# Nanobody against an HNH endonuclease: substitution notes

The target is an HNH endonuclease, a member of a family of DNA-cutting enzymes, and the sequence shown may be only one domain of it. The binder is a nanobody of 119 residues. Every structure and every binding effect below was computed, not measured, so whether any of these designs really binds is unknown.

Target sequence: MKKEDRLKIYRKYDGHCAYCGKSIEYKDMQVDHLVPKNRGCYSRWSDKEGKFVVSHGDDSMENYMPSCRSCNLRKRDMSLEQFRSEITRQAKGLLNGKASFQVKMSLAYGLIEEHFDRQIEFYFEKFK

Starting nanobody: QVQLQESGGGLVQSGGSLRLSCAASRNIYGLPRRGWYRQAPGNQRELVASITVAERTEYVDSVKGRFTISRDIAENTVYLQMNSLNPEDTAVYYCKGTTTYYGIRYSYWGKGTQVTVSS

The predicted pose of the binder on its target:
């Protein structure tokens, strides 16, 4: 990837992760495919070509997203909606008897609250 | 843990120019907003200029047209080009960096560099 394109991606959301919105160091920025190229691929019938064709994300600037390492590793090749659902699923999993002492005590004493009915909204979806 | 280091200060004659630099340490979470502040003896510290990653700039009125803030993202360095300096610009100049970590803002300051403008 050209240095010029990498800088353009970094500026896209003002030096923040497109997903969680935390600040990222330029040299630590990961470049994510919003629509995955590899694991999100599927075969579909094309009437125009009379055969099955592969549909997947592209290498356009519109499909490139600046990401922190944590969000990049967890999204992998998930679709955006799969990633959105996965965040909620992981949070709910914390309460299935496997919660850490910190989570248990914080909930027990009201220092944190669960809001699992809250819709996940990514930073880039709020960015103006 | 973030370290900001100013350089480029010094003594200059009225009408002269100086260029300040502020390098940020490699142990940072990113500093999307960077800025320069100054403090003269007996005065409060004031904003001089700021810049974002998107290159949105802000200047105090007294330096508009004379000072230019810029940044080199790859070198993690911010610059302040100071032209047409006058004795009123004499101050310690501090760089500031601001980061966001899961919705919480943190600010970091350099140690400062002296700028002295003589008549």
């Amino acid at each position: 990837m050209k240095k010029e394109d990498r800088l353009k991606i970094y500026r896209k959301y003002d030096g923040h992760c497109a997903y969680c919105g935390k600040s990222i160091e330029y040299k630590d920025m990961q470049v994510d495919h919003l629509v995955p190229k590899n694991r999100g691929c599927y075969s579909r019938w094309s009437d125009k070509e009379g055969k099955f064709v592969v549909s997947h994300g592209d290498d356009s600037m519109e499909n490139y997203m600046p990401s922190c390492r944590s969000c990049n590793l967890r999204k992998r090749d998930m679709s955006l909606e799969q990633f959105r659902s996965e965040i909620t699923r992981q949070a709910k999993g914390l309460l299935n008897g496997k919660a850490s002492f910190q989570v248990k005590m914080s909930l027990a004493y009201g220092l944190i609250e669960e809001h699992f009915d809250r819709q996940i909204e990514f930073y880039f979806e709020k960015f103006k | 843990q973030v370290q900001l280091q100013e350089s480029g200060g010094g003594l200059v004659q009225s009408g002269g120019s100086l260029r300040l630099s502020c390098a940020a340490s490699r142990n940072i979470y990113g500093l999307p907003r960077r800025g320069w502040y100054r403090q003269a003896p007996g005065n409060q510290r004031e904003l001089v200029a700021s810049i974002t990653v998107a290159e949105r700039t802000e200047y105090v009125d007294s330096v508009k047209g004379r000072f230019t803030i810029s940044r080199d993202i790859a070198e993690n360095t911010v610059y302040l080009q100071m032209n047409s300096l006058n004795p009123e610009d004499t101050a310690v100049y501090y760089c500031k960096g601001t980061t966001t970590y899961y919705g919480i803002r943190y600010s970091y300051w350099g140690k400062g560099t002296q700028v002295t403008v003589s008549s």

Residues are numbered sequentially along each chain as shown, so nanobody numbers may differ from those of standard antibody schemes.

## The site

The nanobody was modelled against a patch of the target made of two helical stretches and the loops between them. The helices supply K3, L7, Y10 and R11 on one side and Y26, K27 and D28 on the other; the loops supply D14, G15, H16 and the run from C20 to E25. The patch mixes greasy and aromatic surface (L7, Y10, Y26) with acids (D14, E25, D28) and bases (R11, K22, K27).

In the starting model, CDR2 covered the target's Y10, R11 and D14, with nanobody V53 in the middle and E55 in a salt bridge to R11. CDR1 and CDR3 met the loop around S23, largely through backbone hydrogen bonds from nanobody Y29 and T100. Framework residue I73 rested against L7, Y10, R11 and Y26.

## Y102P

Y102 sits in CDR3, where its aromatic ring lay against the target's C20 and K22. The substitution put a small, rigid proline there. The mutant was predicted to bind about as well as the starting design, which remained the current lead. P102 kept contact with K22 but lost C20. Elsewhere, nanobody Y29 gained contact with K22, while framework N76 lost its hydrogen bond to E25. These small exchanges may have offset one another.

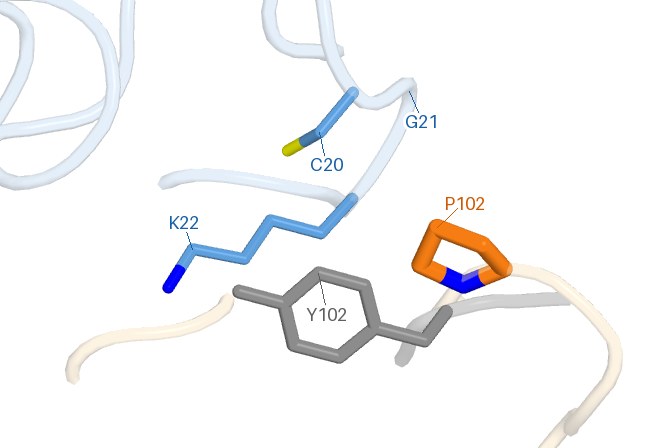
The Y102P substitution near target residues C20, G21 and K22, with the old side chain in gray, the new one in orange and the target's residues in blue. Throughout, dashed lines are the polar contacts of just the one model drawn; the text counts only contacts that most of the models share.

## V53A

V53, in CDR2, touched the target's Y10, R11, D14 and G15, and its backbone hydrogen-bonded to D14. Alanine trimmed the side chain to a single methyl group. This mutant outperformed its parent in silico and became the current lead. A53 kept the backbone bond and its contacts with Y10 and D14, but gave up R11 and G15. Nanobody R26 gained a salt bridge with E25, and A74 a contact with Y26. A smaller side chain may have let the surrounding contacts settle better, though the model does not prove it.

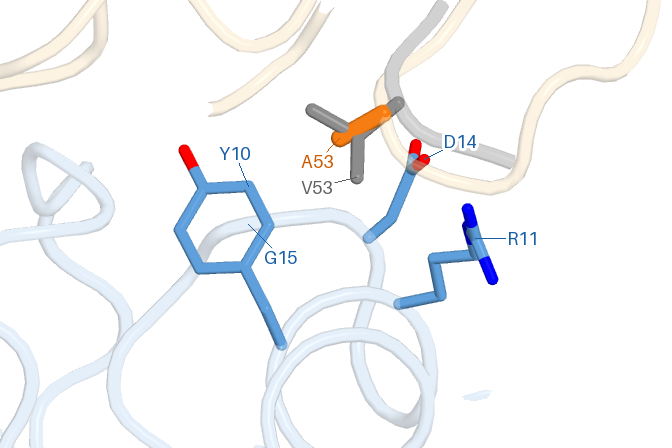
The V53A substitution near target residues Y10, R11, D14 and G15.

## T100L

T100 lies in CDR3, and its backbone made hydrogen bonds to the target's S23. Leucine replaced a small polar side chain with a larger, greasy one. Predicted affinity was essentially unchanged, and the V53A design stayed the current lead. The backbone bonds to S23 survived, L100 added contact with H16, and nanobody Y29 gained a backbone hydrogen bond to S23. The extra contacts brought no predicted benefit, and the model does not show why.

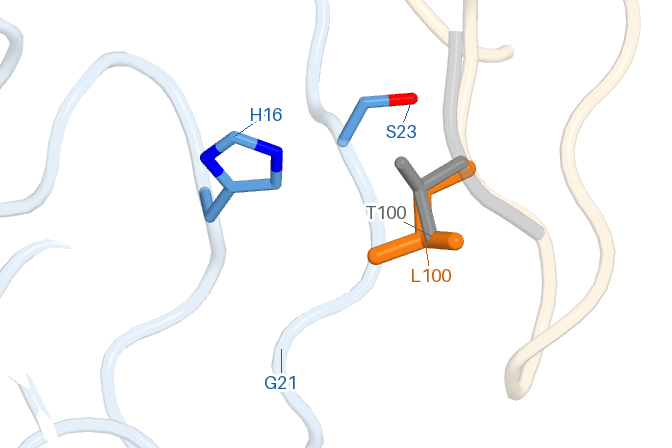
The T100L substitution near target residues H16, G21 and S23.

## E55W

E55 is a CDR2 residue whose negative charge paired with the target's R11. Tryptophan exchanged that charge for a large aromatic ring. The mutant came out behind the current lead in the prediction and was not carried forward. W55 still lay against R11, but without a salt bridge, and nanobody A54 gained contact with D14. Two links to E25 disappeared: the salt bridge from R26 and the backbone hydrogen bond from N27. Tryptophan's bulk may have disturbed the neighboring fit.

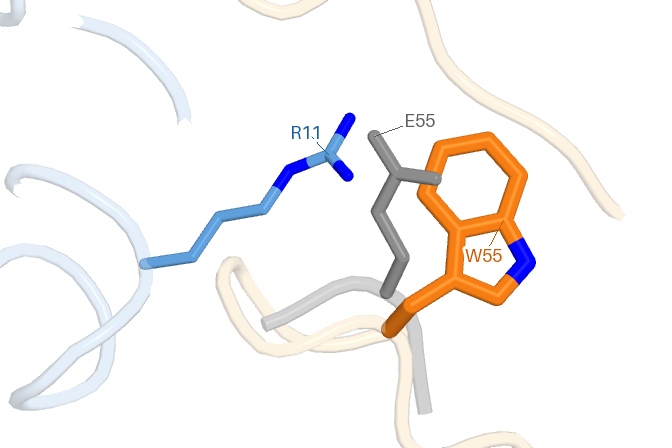
The E55W substitution near target residue R11.

## I28K and Y101W

Two substitutions were made together. I28, in CDR1, only grazed the target's S23 and D28, and lysine gave it a positive charge. Y101, in CDR3, had no lasting contact with the target in the current lead, and tryptophan gave it a larger aromatic ring. The pair was predicted to improve binding, and the double mutant became the current lead. Yet both new side chains made only slight contact with K22, which does not explain the gain. Nor can the prediction say which substitution was responsible.

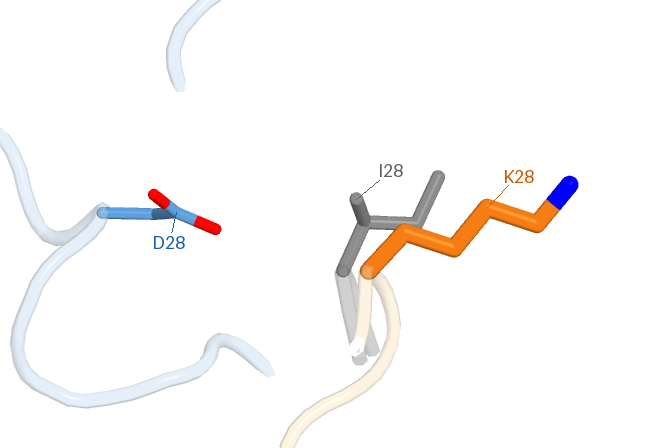
The I28K substitution near target residue D28.

## A53M

By this point, position 53 in CDR2 held the alanine introduced earlier, touching the target's Y10 and D14 and hydrogen-bonding to D14 through its backbone. Methionine lengthened the side chain considerably. The mutant was predicted to bind far more weakly, so the current lead was unchanged. The modelled placement was too uncertain for contacts to be read from it. The likeliest reason is size: methionine is longer than either the alanine or the original valine, and may not fit against this surface.

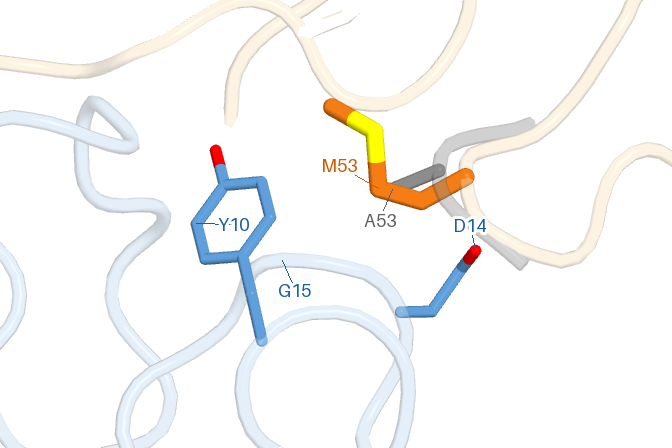
The A53M substitution near target residues Y10, D14 and G15.

## R26S and Y102F

R26, in CDR1, formed salt bridges with the target's E25 and D28 and also touched K27; serine removed its charge and most of its length. At Y102, in contact with C20 and K22, phenylalanine kept the ring but dropped the hydroxyl. The double mutant underperformed the current lead in silico and was set aside. S26 made hydrogen bonds to E25 and K27 in place of the salt bridges, while F102 held C20 and K22 only loosely. Nanobody N27 lost a hydrogen bond to E25, and Y29 gained a backbone one to S23. Losing a positive charge beside two acids is a plausible cause, but the pair was not separated.

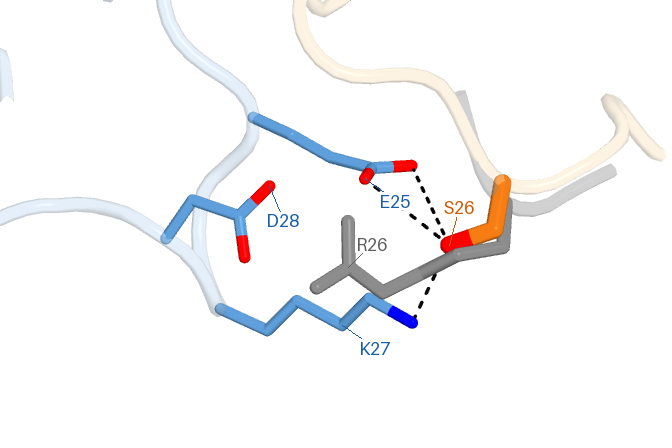
The R26S substitution near target residues E25, K27 and D28.

## T52D and Y102E

T52, in CDR2, hydrogen-bonded to the target's D14, and aspartate replaced it with an acid. At Y102, glutamate exchanged the aromatic ring touching C20 and K22 for a negative charge. Predicted affinity fell, and the current lead stood. D52 sat close to D14, acid against acid, while E102 found no lasting partner despite the nearby lysine. Nanobody N27 also lost a hydrogen bond to E25, though Y29 gained a backbone one to S23. Repulsion at D14 probably contributed, but the share of each substitution is unknown.

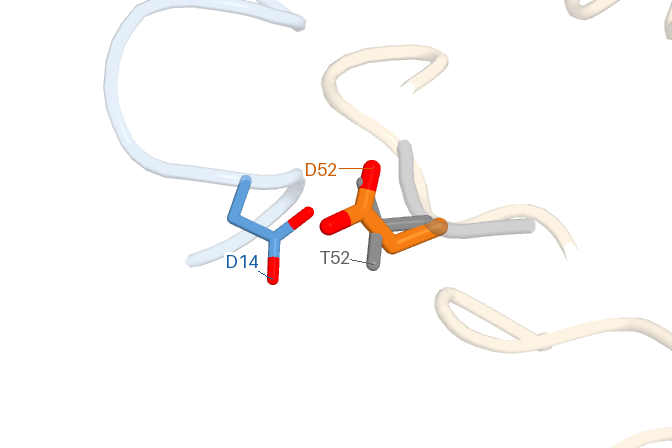
The T52D substitution near target residue D14.

## G30L and A53T

G30, in CDR1, lightly touched the target's S23, I24 and E25, and leucine gave it a sizeable greasy side chain. A53 touched Y10 and D14, and threonine made it bulkier and more polar. Together they were predicted to impair binding severely, and the current lead was retained. Neither new side chain had a placement reliable enough to interpret. Added bulk at two close-fitting positions could be to blame, but this mutant cannot show whether one or both mattered.

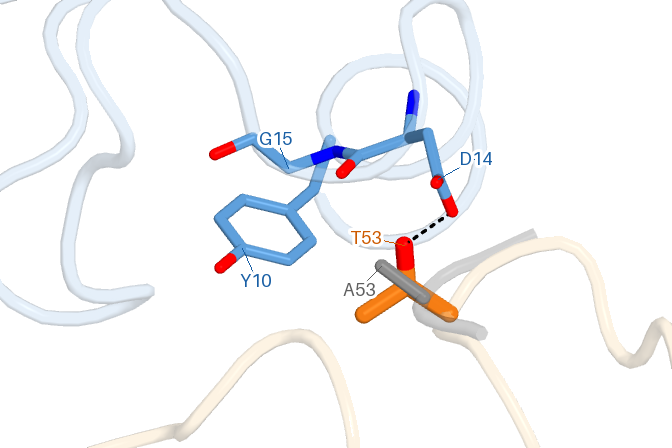
The A53T substitution near target residues Y10, D14 and G15.

## R56K

R56, in CDR2, formed a salt bridge with the target's D14 in the current lead. Lysine kept the positive charge on a different side chain. The prediction put the mutant level with its parent, which remained the current lead. K56 held no lasting contact with the target, while nanobody Y29 gained a backbone hydrogen bond to S23. The salt bridge at position 56 therefore seemed to contribute little to predicted binding.

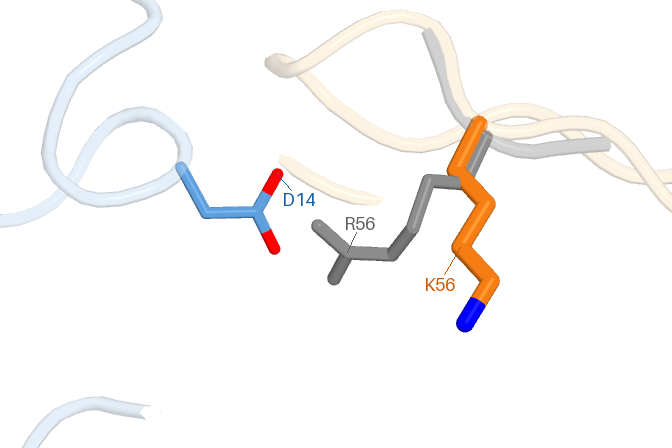
The R56K substitution near target residue D14.

## G30R and T100R

This mutant placed two arginines at once. G30 lightly touched the target's S23, I24 and E25, and T100 hydrogen-bonded to S23 through its backbone. Both gained a long, positively charged side chain. The double mutant was predicted to bind much more weakly, leaving the current lead in place. No dependable position emerged for either arginine, so the contacts offer no explanation. Bulk is a reasonable suspicion, but the two substitutions cannot be told apart here.

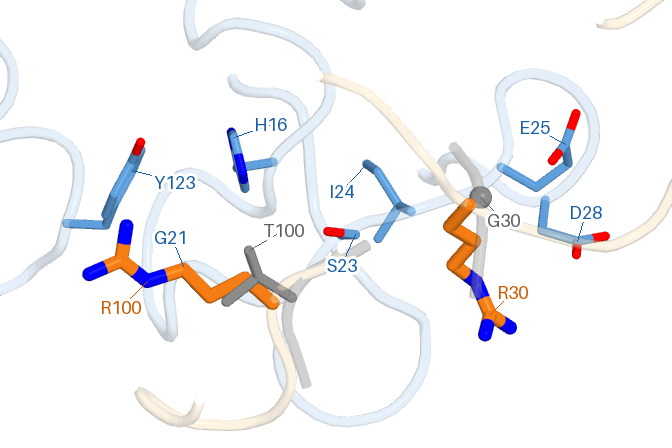
The G30R and T100R substitutions near target residues H16, G21, S23, I24, E25 and D28.

## T100N

Here T100 was changed alone, from the same starting point: backbone hydrogen bonds to the target's S23. Asparagine is slightly larger than threonine and still polar. The mutant came out ahead in the prediction and became the current lead. N100 kept the backbone bonds to S23 and added contact with H16, and nanobody Y29 gained a backbone hydrogen bond to S23. Leucine had shown the same contacts on an earlier lead without a predicted gain, so contact alone is not the answer. Asparagine's polarity may suit the surroundings of H16 better.

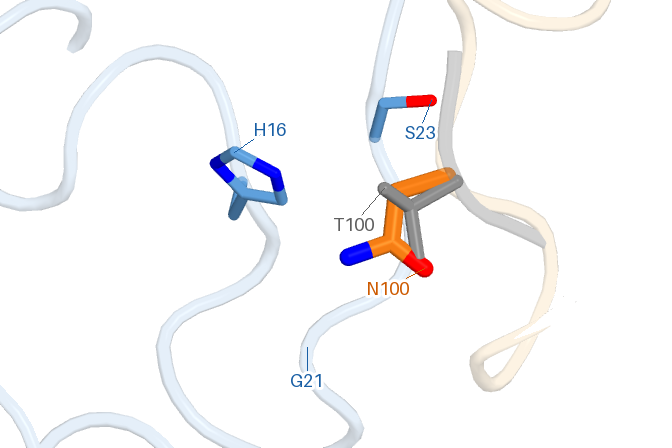
The T100N substitution near target residues H16, G21 and S23.

## E55D

E55 still formed its salt bridge with the target's R11. Aspartate carries the same charge on a side chain one carbon shorter. Predicted affinity neither rose nor fell noticeably, and the T100N design stayed the current lead. D55 kept the salt bridge, which fits the unchanged prediction: the shorter acid could still reach R11.

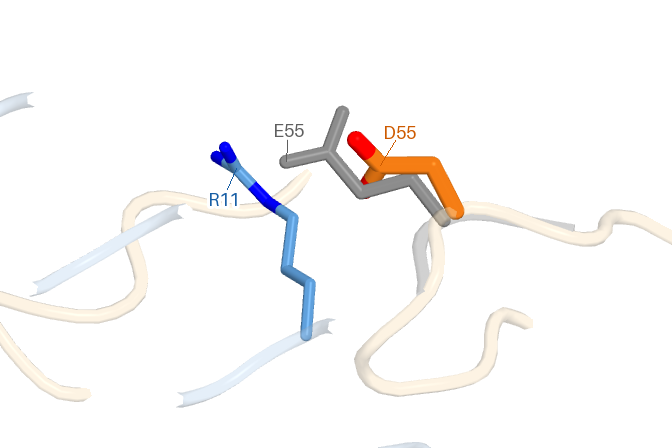
The E55D substitution near target residue R11.

## E55Q

Glutamine is close to glutamate in size but carries no charge, so this substitution tested the pairing between E55 and the target's R11 more directly. The mutant matched the current lead in silico and did not replace it. Q55 still touched R11, without a salt bridge, and nanobody A53 gained contact with Y10. The charge at position 55 thus appeared to add little to predicted binding.

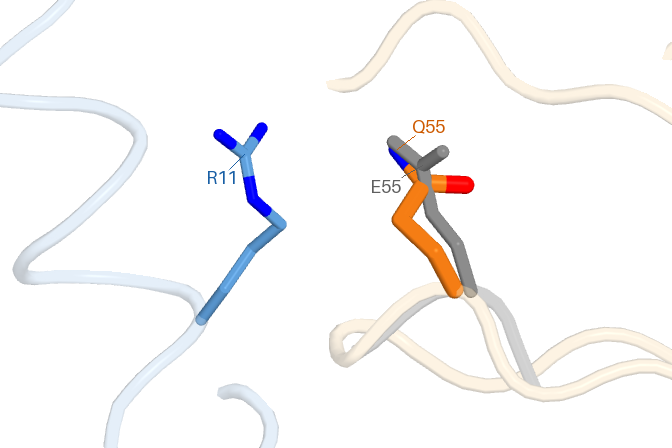
The E55Q substitution near target residue R11.

## N100R and Y102W

N100, now in the current lead, touched the target's H16 and held S23 through its backbone; arginine made it longer and positively charged. Y102 touched C20 and K22, and tryptophan enlarged its ring. The double mutant was predicted to bind far more weakly and was dropped. R100 nevertheless kept its contacts with H16 and S23, and its side chain added a hydrogen bond to the backbone of G21. W102 lost lasting contact with the target, while A53 gained contact with Y10. Losing the contacts at position 102 may have hurt, but does not clearly account for so large a drop.

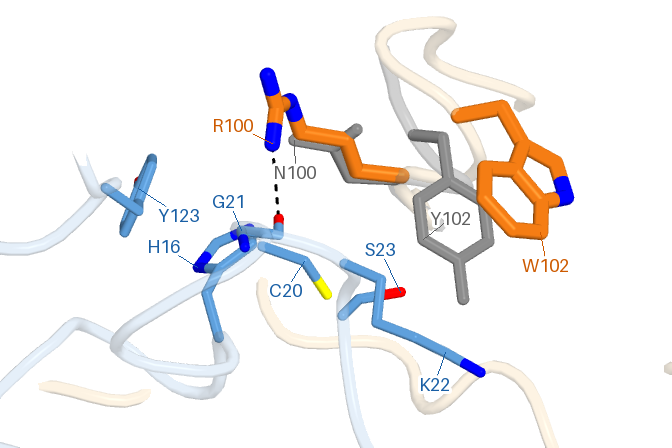
The N100R and Y102W substitutions near target residues H16, C20, G21, K22 and S23.

## N100P

This substitution changed N100 alone, replacing the residue that touched the target's H16 and hydrogen-bonded to S23 through its backbone. Proline is rigid, and its backbone has less capacity for hydrogen bonding. Predicted affinity fell sharply, and the current lead held. P100 still touched S23, but the backbone hydrogen bonds and the contact with H16 were gone, and nanobody Y102 lost C20. The lost backbone bonds are the most likely reason.

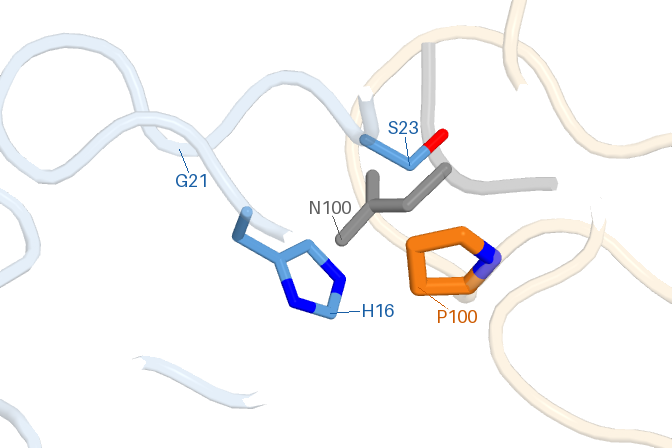
The N100P substitution near target residues H16, G21 and S23.

## E55P and R56Q

Two neighboring salt bridges were removed together: E55 with the target's R11, and R56 with D14. Proline and glutamine are both uncharged. The double mutant was predicted to bind about as tightly as the current lead, which was kept. Neither P55 nor Q56 made lasting contact with the target. On this evidence, the two salt bridges were largely dispensable to the prediction.

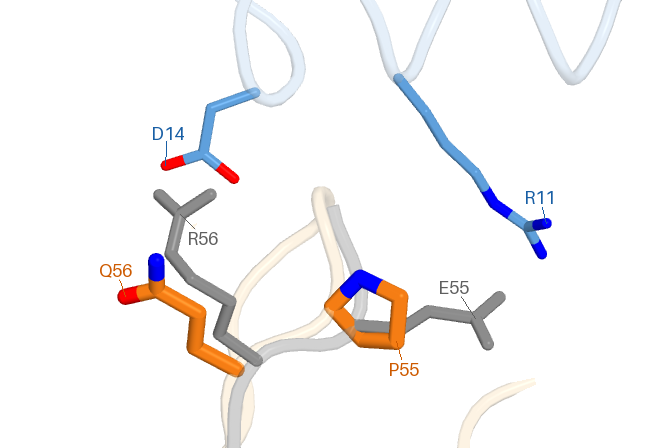
The E55P and R56Q substitutions near target residues R11 and D14.

## R56K in the T100N background

The same lysine substitution was also made in the newer lead, where R56 again paired with the target's D14. It left predicted binding effectively unchanged, and the current lead was kept. K56 had no lasting contact with the target. The similar result in both backgrounds suggests that position 56 tolerates losing this contact.

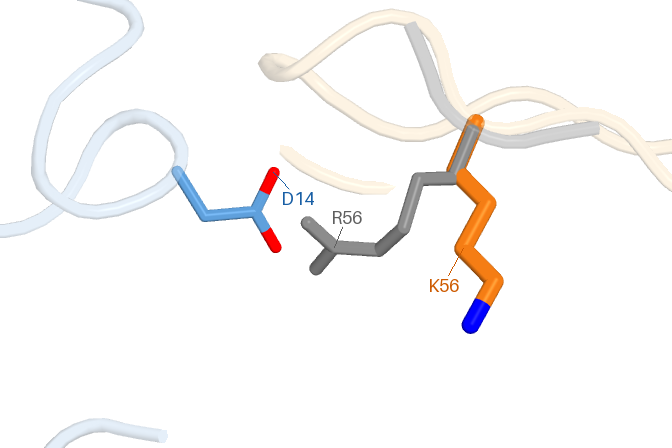
The R56K substitution, made in the T100N background, near target residue D14.

## The best design

The best design overall was the T100N mutant, which combines I28K, V53A, T100N and Y101W. It was predicted to bind far more tightly than the starting nanobody.

Final nanobody: QVQLQESGGGLVQSGGSLRLSCAASRNKYGLPRRGWYRQAPGNQRELVASITAAERTEYVDSVKGRFTISRDIAENTVYLQMNSLNPEDTAVYYCKGTTNWYGIRYSYWGKGTQVTVSS

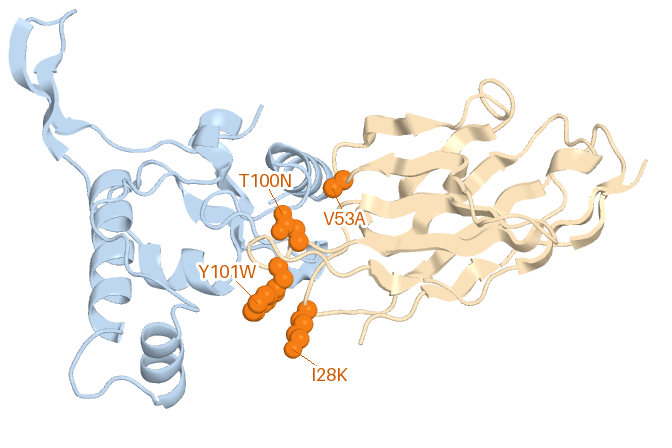
The whole final complex, with the target in pale blue, the nanobody in pale orange and the side chains that differ from the start as orange spheres.

## What this target wants from a binder

The predictions favor a nanobody that fits closely against D14 and the loop around S23. Position 53 calls for a small side chain. Alanine was predicted to beat valine, methionine was much worse, and threonine also fared badly, though only alongside G30L. The backbone hydrogen bond to D14 is worth preserving here.

Position 100 favors asparagine, which touches H16 while the backbone holds S23. Leucine brought no gain over threonine, and proline is best avoided because it cost those backbone bonds in the model. Arginine appeared only in poorly ranked double mutants, so the case against it is weaker.

In CDR1, a positive charge at position 26 suits the acids E25 and D28, and glycine at position 30 looks the safer choice. Both lessons rest on paired substitutions. So does the warning against an acid at position 52, next to D14. Lysine at 28 and tryptophan at 101 are worth keeping together, since their separate effects are unknown.

Positions 55 and 56 are more forgiving. Their salt bridges could be lost without a clear predicted cost, although tryptophan at 55 is best avoided. Tyrosine at 102 touches C20 and K22, but its importance is unsettled: proline was tolerated in the starting design, while phenylalanine, glutamate and tryptophan were tried only in weaker-ranked pairs. P32 and I73 supply greasy contacts in the final model, against H16 and S23 and against the L7, Y10, R11 and Y26 surface respectively. Neither was varied, so keeping them is a sensible default, not a tested rule.